# Fitting an antibody to a DUF2218 protein

An arginine on a helix, surrounded by loops from both antibody chains, marks this site on a DUF2218 domain-containing protein from Alphaproteobacteria.

Target sequence: MAKTIAVVPTESGWKYVQQLCKHWAHKLEVDLGDQKGVVKFAEATAVMTSDAKALTVEIEASSADVLERMKAVVSSHLDRFAFREAPLPFEWKAA

Starting antibody Fv: VH: QITLKESGPTLVKPTQTLTLTCTFSGFSSSTGYYIDSWIRQPPGKALEWLASIFQSGHKEYNPSLKSRLTVTKDTSKNQVVLTMTNMDPVDTATYYCARVVGHKFAYWGQGTLVTVSS VL: DIQMTQSPSSLSTSVGDRVTITCRASQDINNDLAWYQQKPGKAPKLLIYDATTLQSGVASRFSGSGSGTDFTFTISSLQPEDVATYFCQQYLDDAFTFGQGTKLEIK

Predicted structure:
């Protein structure tokens, strides 16, 4: 298992979490809670939490190769929804 | 002035590979995050999405056509290229490139008719 | 993928009439729906996005309503320049899909 985390400064994190969860809800298992979204992919899970100042994205994947692919998938889709402030400053760290 | 222009062959024989290029001009940094897409329209029929390439380089394909499609981009030339293999007369259509900003196709090329015939 | 079904497929009506076109999604797409106008030989022109929001520069006689699976496009008073084919399009997922279109004519 490989895991990474990014803390993205944004005041709109909750909006983006909701948009991304809606985007995948028809294809994937999605759990949307209060200021939190979980998206389960075939070989990875993304956990997103937000507050007034930041969006935290945590990805756990079956391998390092899957993790790298999933970082790209998740970040590019968040950038789509955050189009006015994209690219978002994803600074991925090992977790 | 923002423009999108499709270029490539207008006549293709069955089994050949189609390559189309979309050239973008007039965009500025204030346009926002974008996704570039190829859409086709057979004569008198509905629009059909083919492929998209995100500003980041991430790609998405129509699943029914995925084995035949490749989309790439050259940011230095402001170009996006679609390749579609094994062309058939049923692929005769007007091919459009379009740019999505936000949630909407705000910018479309004028389209190019591609006829697939022996 | 998400299928979009439009009705009617064609419509012939008079200048000044109210026009109503419907679009149904095969599953809940929230408000991620756009309406386009396409005239012969031209690319589609965006009229409405997010189901109800009028695109900049588009006449106020055009409107959209609905959410979820059932959507309605309305022209309050048909004008001669509105002769076109109208399409809905969903953008909830990456696999954008379009309705088959409604050809609008003036009788």
């Amino acid at each position: 298992m490989a895991k990474t985390i990014a803390v993205v400064p944004t005041e709109s994190g909750w909006k983006y979490v909701q948009q991304l969860c809606k985007h995948w809800a028809h294809k994937l298992e999605v759990d949307l809670g209060d200021q939190k979204g979980v998206v389960k992919f075939a070989e990875a899970t993304a956990v997103m939490t937000s507050d007034a100042k930041a969006l935290t994205v945590e990805i756990e994947a079956s391998s390092a190769d899957v993790l790298e692919r999933m970082k790209a998938v998740v970040s590019s889709h968040l950038d789509r929804f955050a189009f006015r402030e994209a690219p978002l400053p994803f600074e991925w760290k090992a977790a | 002035q923002i423009t999108l222009k499709e270029s490539g062959p207008t006549l293709v024989k069955p089994t050949q590979t189609l390559t189309l290029t979309c050239t973008f001009s007039g965009f500025s940094s204030s346009t926002g995050y974008y996704i570039d897409s190829w859409i086709r329209q057979p004569p008198g029929k509905a629009l059909e999405w083919l492929a998209s390439i995100f500003q980041s380089g991430h790609k998405e394909y129509n699943p029914s056509l995925k084995s035949r499609l490749t989309v790439t981009k050259d940011t230095s030339k402001n170009q996006v290229v679609l390749t579609m293999t094994n062309m058939d007369p049923v692929d005769t259509a007007t091919y459009y490139c379009a740019r999505v900003v936000g949630h909407k196709f705000a910018y479309w090329g004028q389209g190019t008719l591609v006829t697939v015939s022996s | 993928d998400i299928q979009m079904t439009q009705s009617p497929s064609s419509l012939s009506t008079s200048v000044g009439d109210r026009v109503t076109i419907t679009c149904r999604a095969s599953q809940d797409i929230n408000n991620d729906l756009a309406w386009y106008q396409q005239k012969p030989g031209k690319a589609p022109k965006l009229l409405i996005y997010d189901a109800t929001t009028l695109q900049s520069g588009v006449a106020s006689r055009f409107s959209g309503s609905g959410s979820g699976t059932d959507f309605t496009f309305t022209i309050s008073s048909l004008q001669p320049e509105d002769v076109a084919t109208y399409f809905c399009q969903q953008y909830l997922d990456d696999a954008f899909t379009f309705g088959q279109g409604t050809k609008l004519e003036i009788k």

All structures and effects described here come from computation, not from experiment. Antibody residues are marked HC for the heavy chain or LC for the light chain and are numbered sequentially along each chain. Unmarked residues belong to the target, including that arginine, R80. Each design is made from and compared with the baseline, the best design so far.

## CDR-H2 and the R80 helix

What does a hydroxyl do when HC F54Y adds it to a CDR-H2 ring? Predicted binding is reduced. The starting phenylalanine rests against S76, H77 and R80, but the tyrosine design cannot be placed reliably on the target, so its contacts offer no explanation.

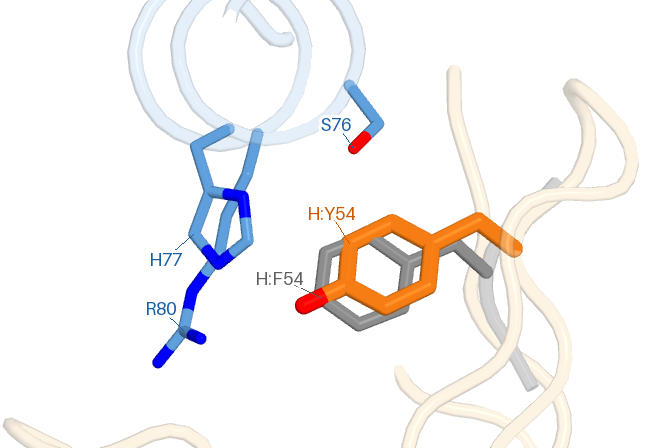
HC F54Y beside S76, H77 and R80, with the old side chain in gray, the new one in orange and target residues in blue. Here and below, any dashes link polar atoms that lie close in one sampled model; the text follows the consensus of the predictions, so the two can differ.

How does a flexible amide fare in the same place, as HC F54Q? Predicted binding is much weaker. Again the modelled complex is uncertain, although glutamine plausibly lacks the flat surface that a ring lays against this helix. The starting design remains the baseline.

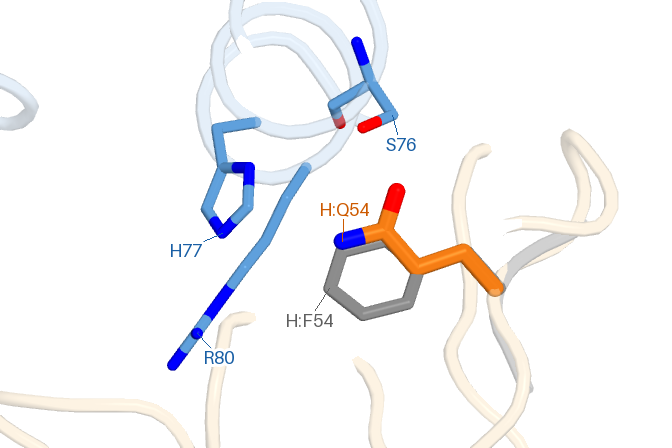
HC F54Q, laid onto the earlier design's pose, with S76, H77 and R80.

## The light-chain loops and CDR-H3

What follows from two smaller side chains, LC Q27T in CDR-L1 and LC Y91S in CDR-L3? Predicted binding is improved, and this design becomes the baseline. LC T27 gives up the glutamine's packing against H26, while LC S91 keeps the backbone hydrogen bond to R80. Nearby, LC L92 gains packing against H23 and LC D93 forms a salt bridge with K27. CDR-L3 may be settling more closely onto the target, but neither replacement can be credited alone.

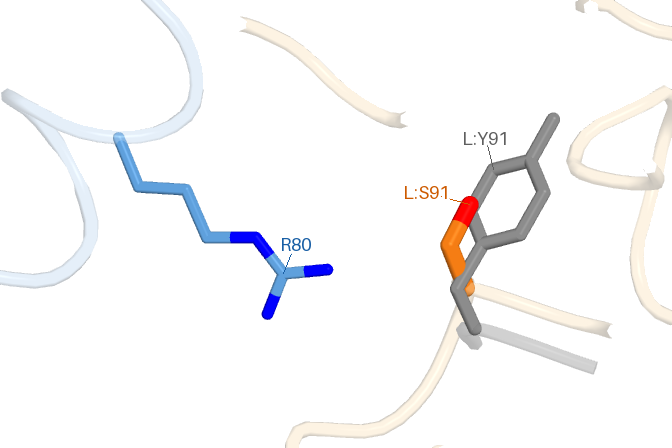
LC Y91S shown with R80.

What if LC L92D puts a charge in place of the CDR-L3 leucine? This is computed to be highly unfavorable. The leucine lies against K22 and H23 and makes a backbone hydrogen bond to H23, whereas the aspartate design has no dependable pose. An acid might seem a natural partner for lysine, but lysine also has a hydrocarbon stem, which leucine probably suits better.

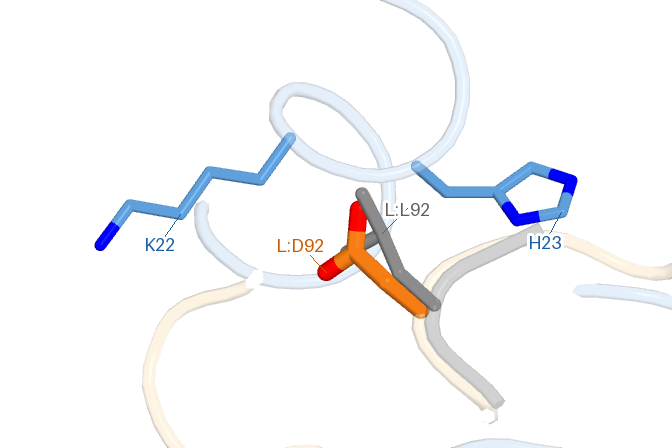
LC L92D, superimposed on the earlier design's pose, with K22 and H23.

Does it matter if HC H103F makes a CDR-H3 ring nonpolar? Predicted binding is essentially unchanged. The histidine only grazes Q19 and F81, while phenylalanine packs against R80 and F81, and LC F96 also gains contact with R80. The added contacts bring no clear benefit, so the baseline keeps histidine.

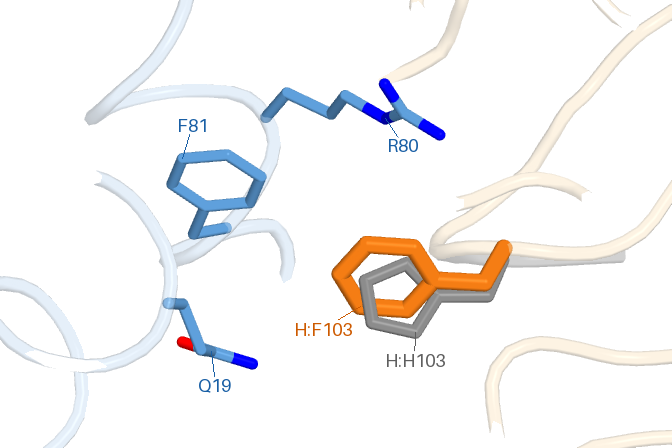
HC H103F among Q19, R80 and F81.

What happens when LC D32Y trades a CDR-L1 acid for an aromatic ring? The replacement is predicted to be advantageous and joins the baseline. Aspartate has no lasting contact with the target, but tyrosine hydrogen-bonds to Q19 and packs against F81. HC H103 also closes onto F81, and backbone hydrogen bonds appear between LC D28 and K22 and between LC L92 and R80. Tyrosine seems to suit this mixed patch by offering both a ring and a polar tip.

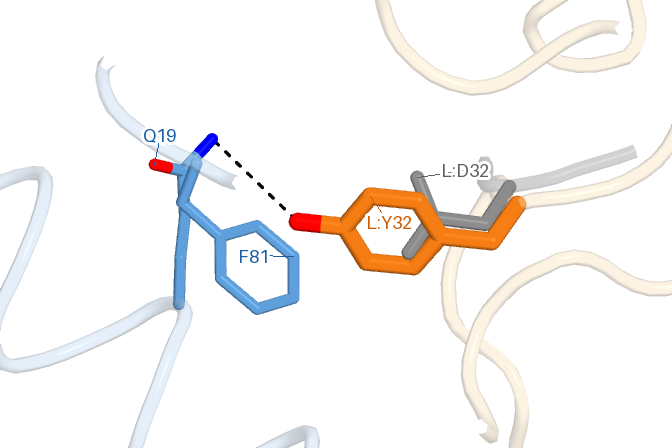
LC D32Y next to Q19 and F81.

## Around F83, S76 and K22

How does an aliphatic side chain compare with tyrosine when HC Y33L is made in CDR-H1? This design is expected to be a much weaker binder. Tyrosine spreads over D79, R80, F83 and A86, and its backbone hydrogen-bonds to that of F83. Leucine retains only D79 and R80. HC H58 also slips off S76 and H77, and LC L92 loses its bond to R80. Hydrophobicity alone apparently cannot bridge the helix and the following loop.

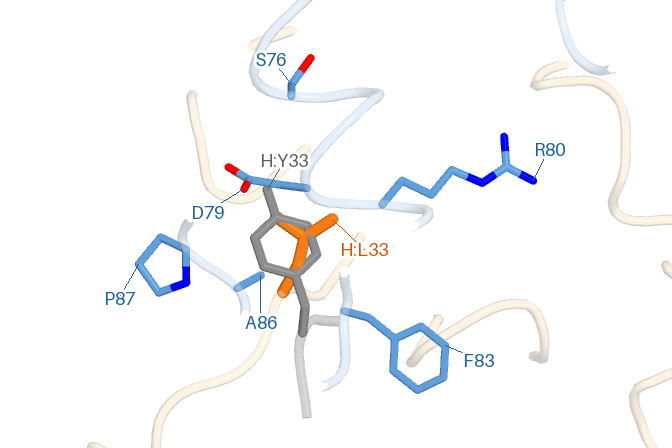
HC Y33L with D79, R80, F83 and A86.

What comes of exchanging a CDR-H2 imidazole for a hydroxyl in HC H58S? Predicted binding is greatly reduced. Histidine covers V73, S76 and H77, while serine merely brushes A72 and S76. The hydrogen bond from HC S56 to S76 disappears too, although LC D94 gains packing against H23. Serine is probably too short to cover this stretch of helix.

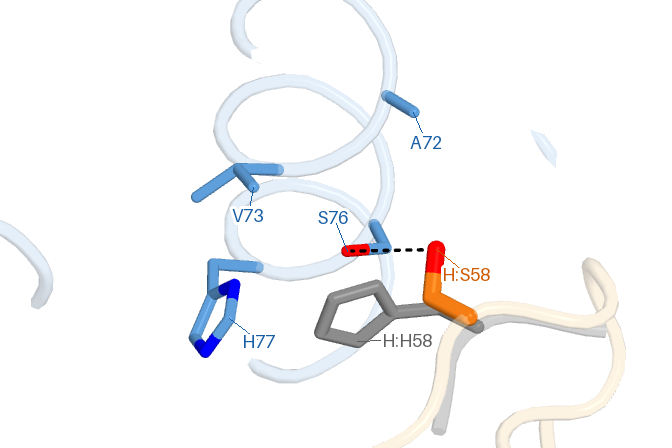
HC H58S alongside A72, V73, S76 and H77.

And a larger side chain in CDR-L1, LC I29Y? It is predicted to be very damaging. Isoleucine makes no steady contact, and tyrosine hardly reaches K22. Meanwhile, the adjacent LC D28 loses its salt bridge, packing and backbone hydrogen bond with K22. The isoleucine may hold the loop in shape, which would make it important without touching the target.

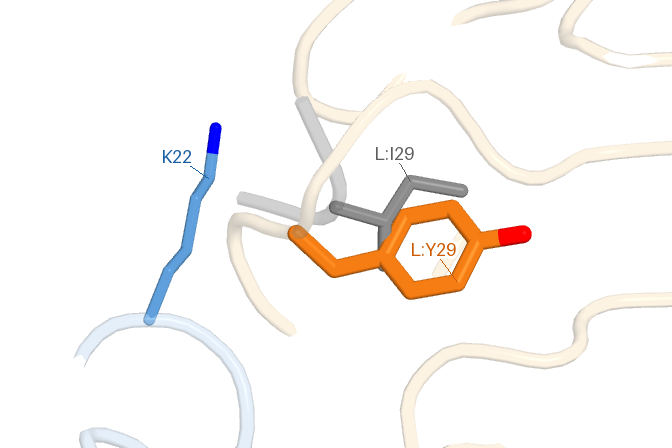
LC I29Y near K22.

What do tryptophans do in CDR-H1 and CDR-H2, with HC Y33W and HC F54W together? The pair is predicted to be tolerated, with no clear gain, so the baseline stands. HC W33 keeps D79, F83 and A86 but loses the R80 packing and the backbone bond to F83. HC W54 adds H77 to the phenylalanine's S76 and R80. Elsewhere, gains such as HC H103 against F83 accompany losses such as HC H58 against S76. Large rings appear acceptable, though one replacement could be offsetting the other.

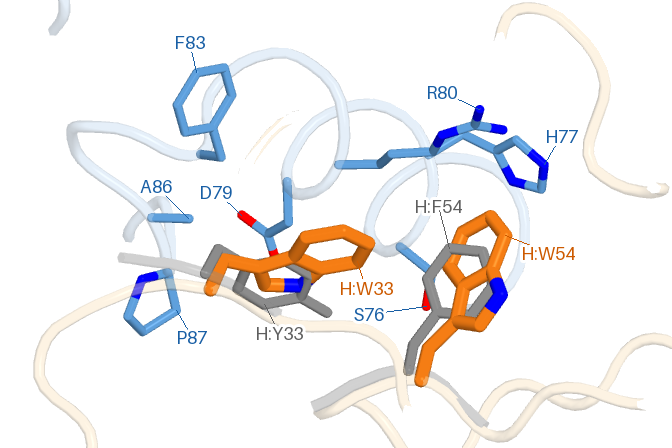
HC Y33W and HC F54W with S76, H77, D79, R80, F83 and A86.

Suppose HC Y33S shortens a CDR-H1 side chain while HC S56Q lengthens one in CDR-H2: what then? Predicted binding is weaker. HC S33 still touches D79 and F83, but lacks the packing on R80 and A86 and the backbone bond to F83. HC Q56 hydrogen-bonds to D79 instead of S76. HC H58 loses H77, and LC L92 loses its bond to R80. The missing ring is a likely cost, but the two effects cannot be separated.

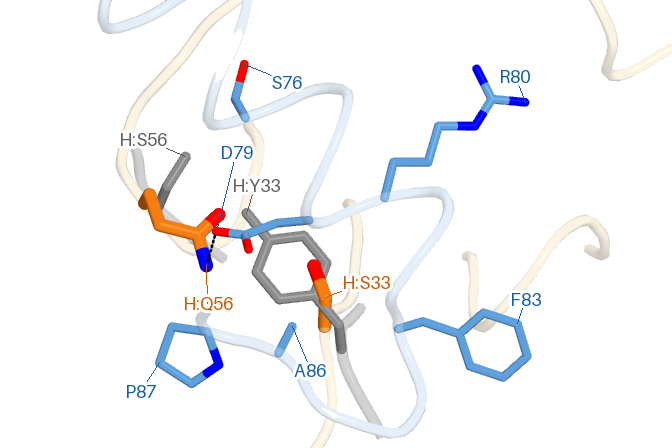
HC Y33S and HC S56Q with S76, D79, R80, F83 and A86.

How does the interface respond to HC S56G in CDR-H2 combined with LC L92T in CDR-L3? The combination is computed to be strongly unfavorable. Glycine drops the serine's hydrogen bond to S76. Threonine preserves the backbone bond to H23, but not the one to R80 or the leucine's packing against K22 and H23. LC Y32 also leaves F81, while HC V101 gains F83 and LC F96 gains R80. Either replacement, or both, could be responsible.

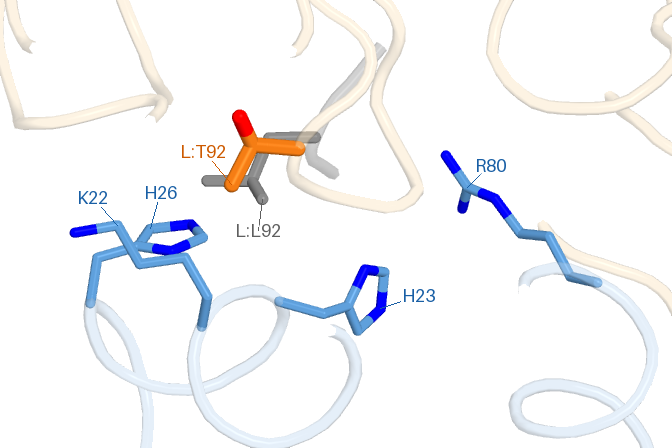
LC L92T with K22, H23, H26 and R80.

What is the effect of turning another CDR-L1 aspartate into tyrosine, LC D28Y? Predicted binding is reduced. This aspartate holds K22 through a salt bridge, packing and a backbone hydrogen bond, while tyrosine finds no stable partner. LC L92 also loses its K22 packing and its bond to R80. The same exchange helps at LC position 32, probably in part because the acid there has no steady contact to lose.

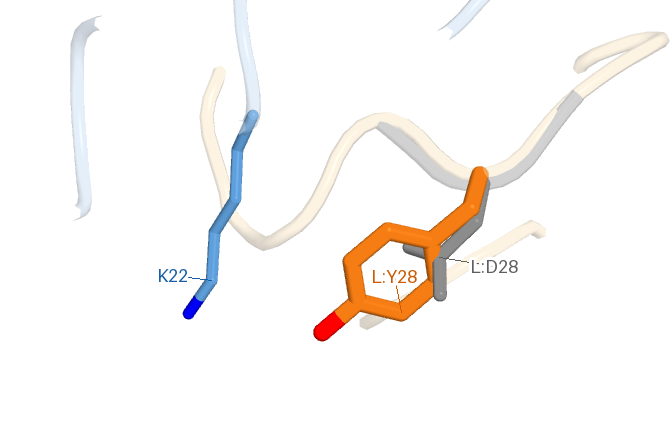
LC D28Y shown with K22.

## CDR-H1 beside D79 and R80

What does a long, basic side chain do in CDR-H1, as HC I35R? Predicted binding is far weaker. Isoleucine sits against R80, and the arginine design yields no trustworthy arrangement of the complex. Crowding and repulsion between the two arginines are reasonable guesses at the cause.

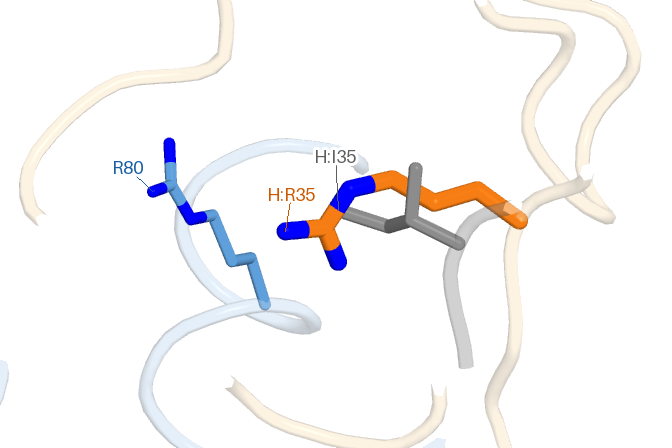
HC I35R beside R80.

What about a positive charge elsewhere in that loop, HC Y33K? It is predicted to be severely damaging. Lysine forms a salt bridge with D79 and packs against D79 and A86, but gives up the tyrosine's contacts with R80 and F83. HC H58 loses H77, and the backbone bonds from LC D28 to K22 and LC L92 to R80 vanish. The new charge pair seems a poor exchange for a broad aromatic surface.

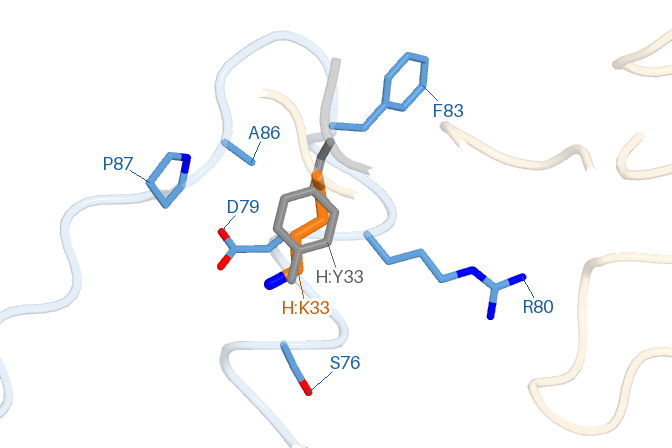
HC Y33K among D79, R80, F83 and A86.

## The helices carrying K22 and R80

How does the design fare with LC N30R in CDR-L1? It is expected to be a weaker binder. Arginine packs against K22, which the baseline's asparagine only skims, but LC D28 loses its whole hold on that lysine, salt bridge included. A second positive group may compete for the aspartate or push the lysine away.

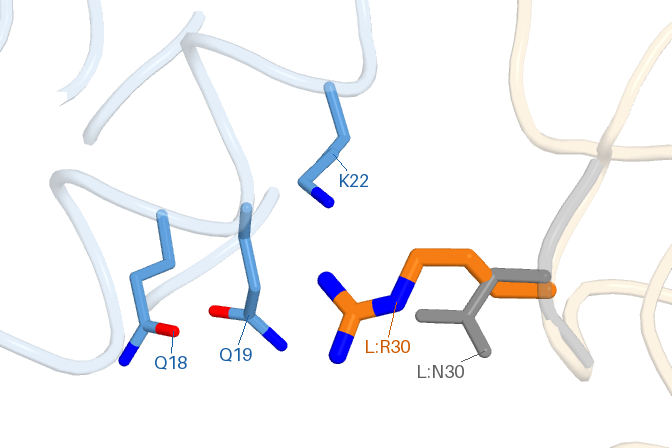
LC N30R with Q18, Q19 and K22.

What does HC F54Y do in CDR-H2 on the present baseline, which carries LC Q27T, LC D32Y and LC Y91S? Predicted binding is stronger, and the replacement is kept. Tyrosine preserves the phenylalanine's packing against S76 and R80 and adds a hydrogen bond to R80. HC H103 gains F83, LC D93 makes a backbone bond to R80, and LC D94 hydrogen-bonds to H23 while losing its packing against H77. Since this replacement is unfavorable in the starting design, its value evidently depends on the light chain, which may position the target so that the hydroxyl can be used.

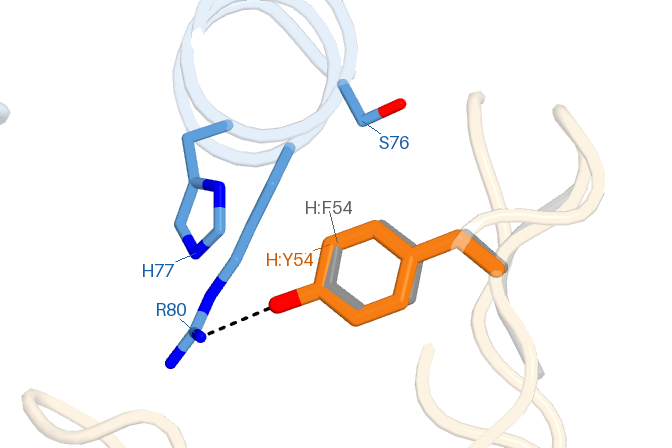
HC F54Y with S76, H77 and R80.

## The whole interface

The best design overall combines HC F54Y with LC Q27T, LC D32Y and LC Y91S. It is expected to be a much stronger binder than the start, and its interface is modelled with confidence.

Its sequence: VH: QITLKESGPTLVKPTQTLTLTCTFSGFSSSTGYYIDSWIRQPPGKALEWLASIYQSGHKEYNPSLKSRLTVTKDTSKNQVVLTMTNMDPVDTATYYCARVVGHKFAYWGQGTLVTVSS VL: DIQMTQSPSSLSTSVGDRVTITCRASTDINNYLAWYQQKPGKAPKLLIYDATTLQSGVASRFSGSGSGTDFTFTISSLQPEDVATYFCQQSLDDAFTFGQGTKLEIK

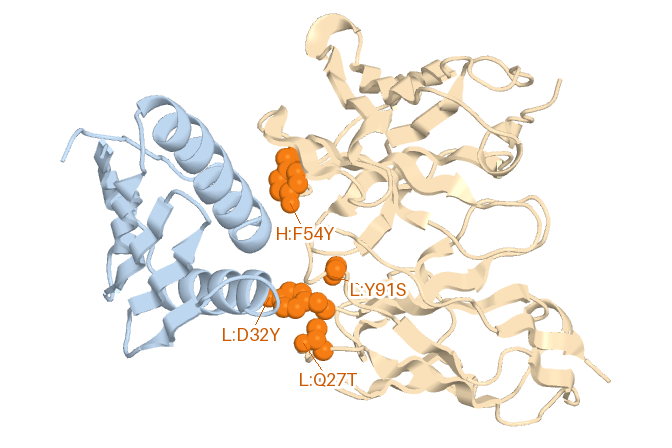
The whole final complex, with the target in pale blue, the binder in pale orange and side chains that differ from the start as orange spheres.

On the heavy chain, the predictions favor aromatic and nonpolar side chains around R80. HC Y33 spans the helix and the loop at F83 and A86, HC I35 supplies uncharged packing, and HC position 54 calls for a ring, preferably tyrosine once the light-chain replacements are present. HC H58 covers V73, S76 and H77, with HC S56 hydrogen-bonding alongside.

On the light chain, they favor an acid at LC position 28 for K22, tyrosine at LC position 32 for Q19 and F81, and leucine at LC position 92 for K22 and H23. The smaller LC T27 and LC S91 are favored as a pair. LC D93 and LC D94 meet the histidines and basic residues of the site, although no design tests them.

The predictions argue against small or nonaromatic side chains in place of the rings at HC positions 33, 54 and 58, positive charge at HC positions 33 and 35 or LC position 30, and bulky replacements that disturb the pairing of LC D28 with K22.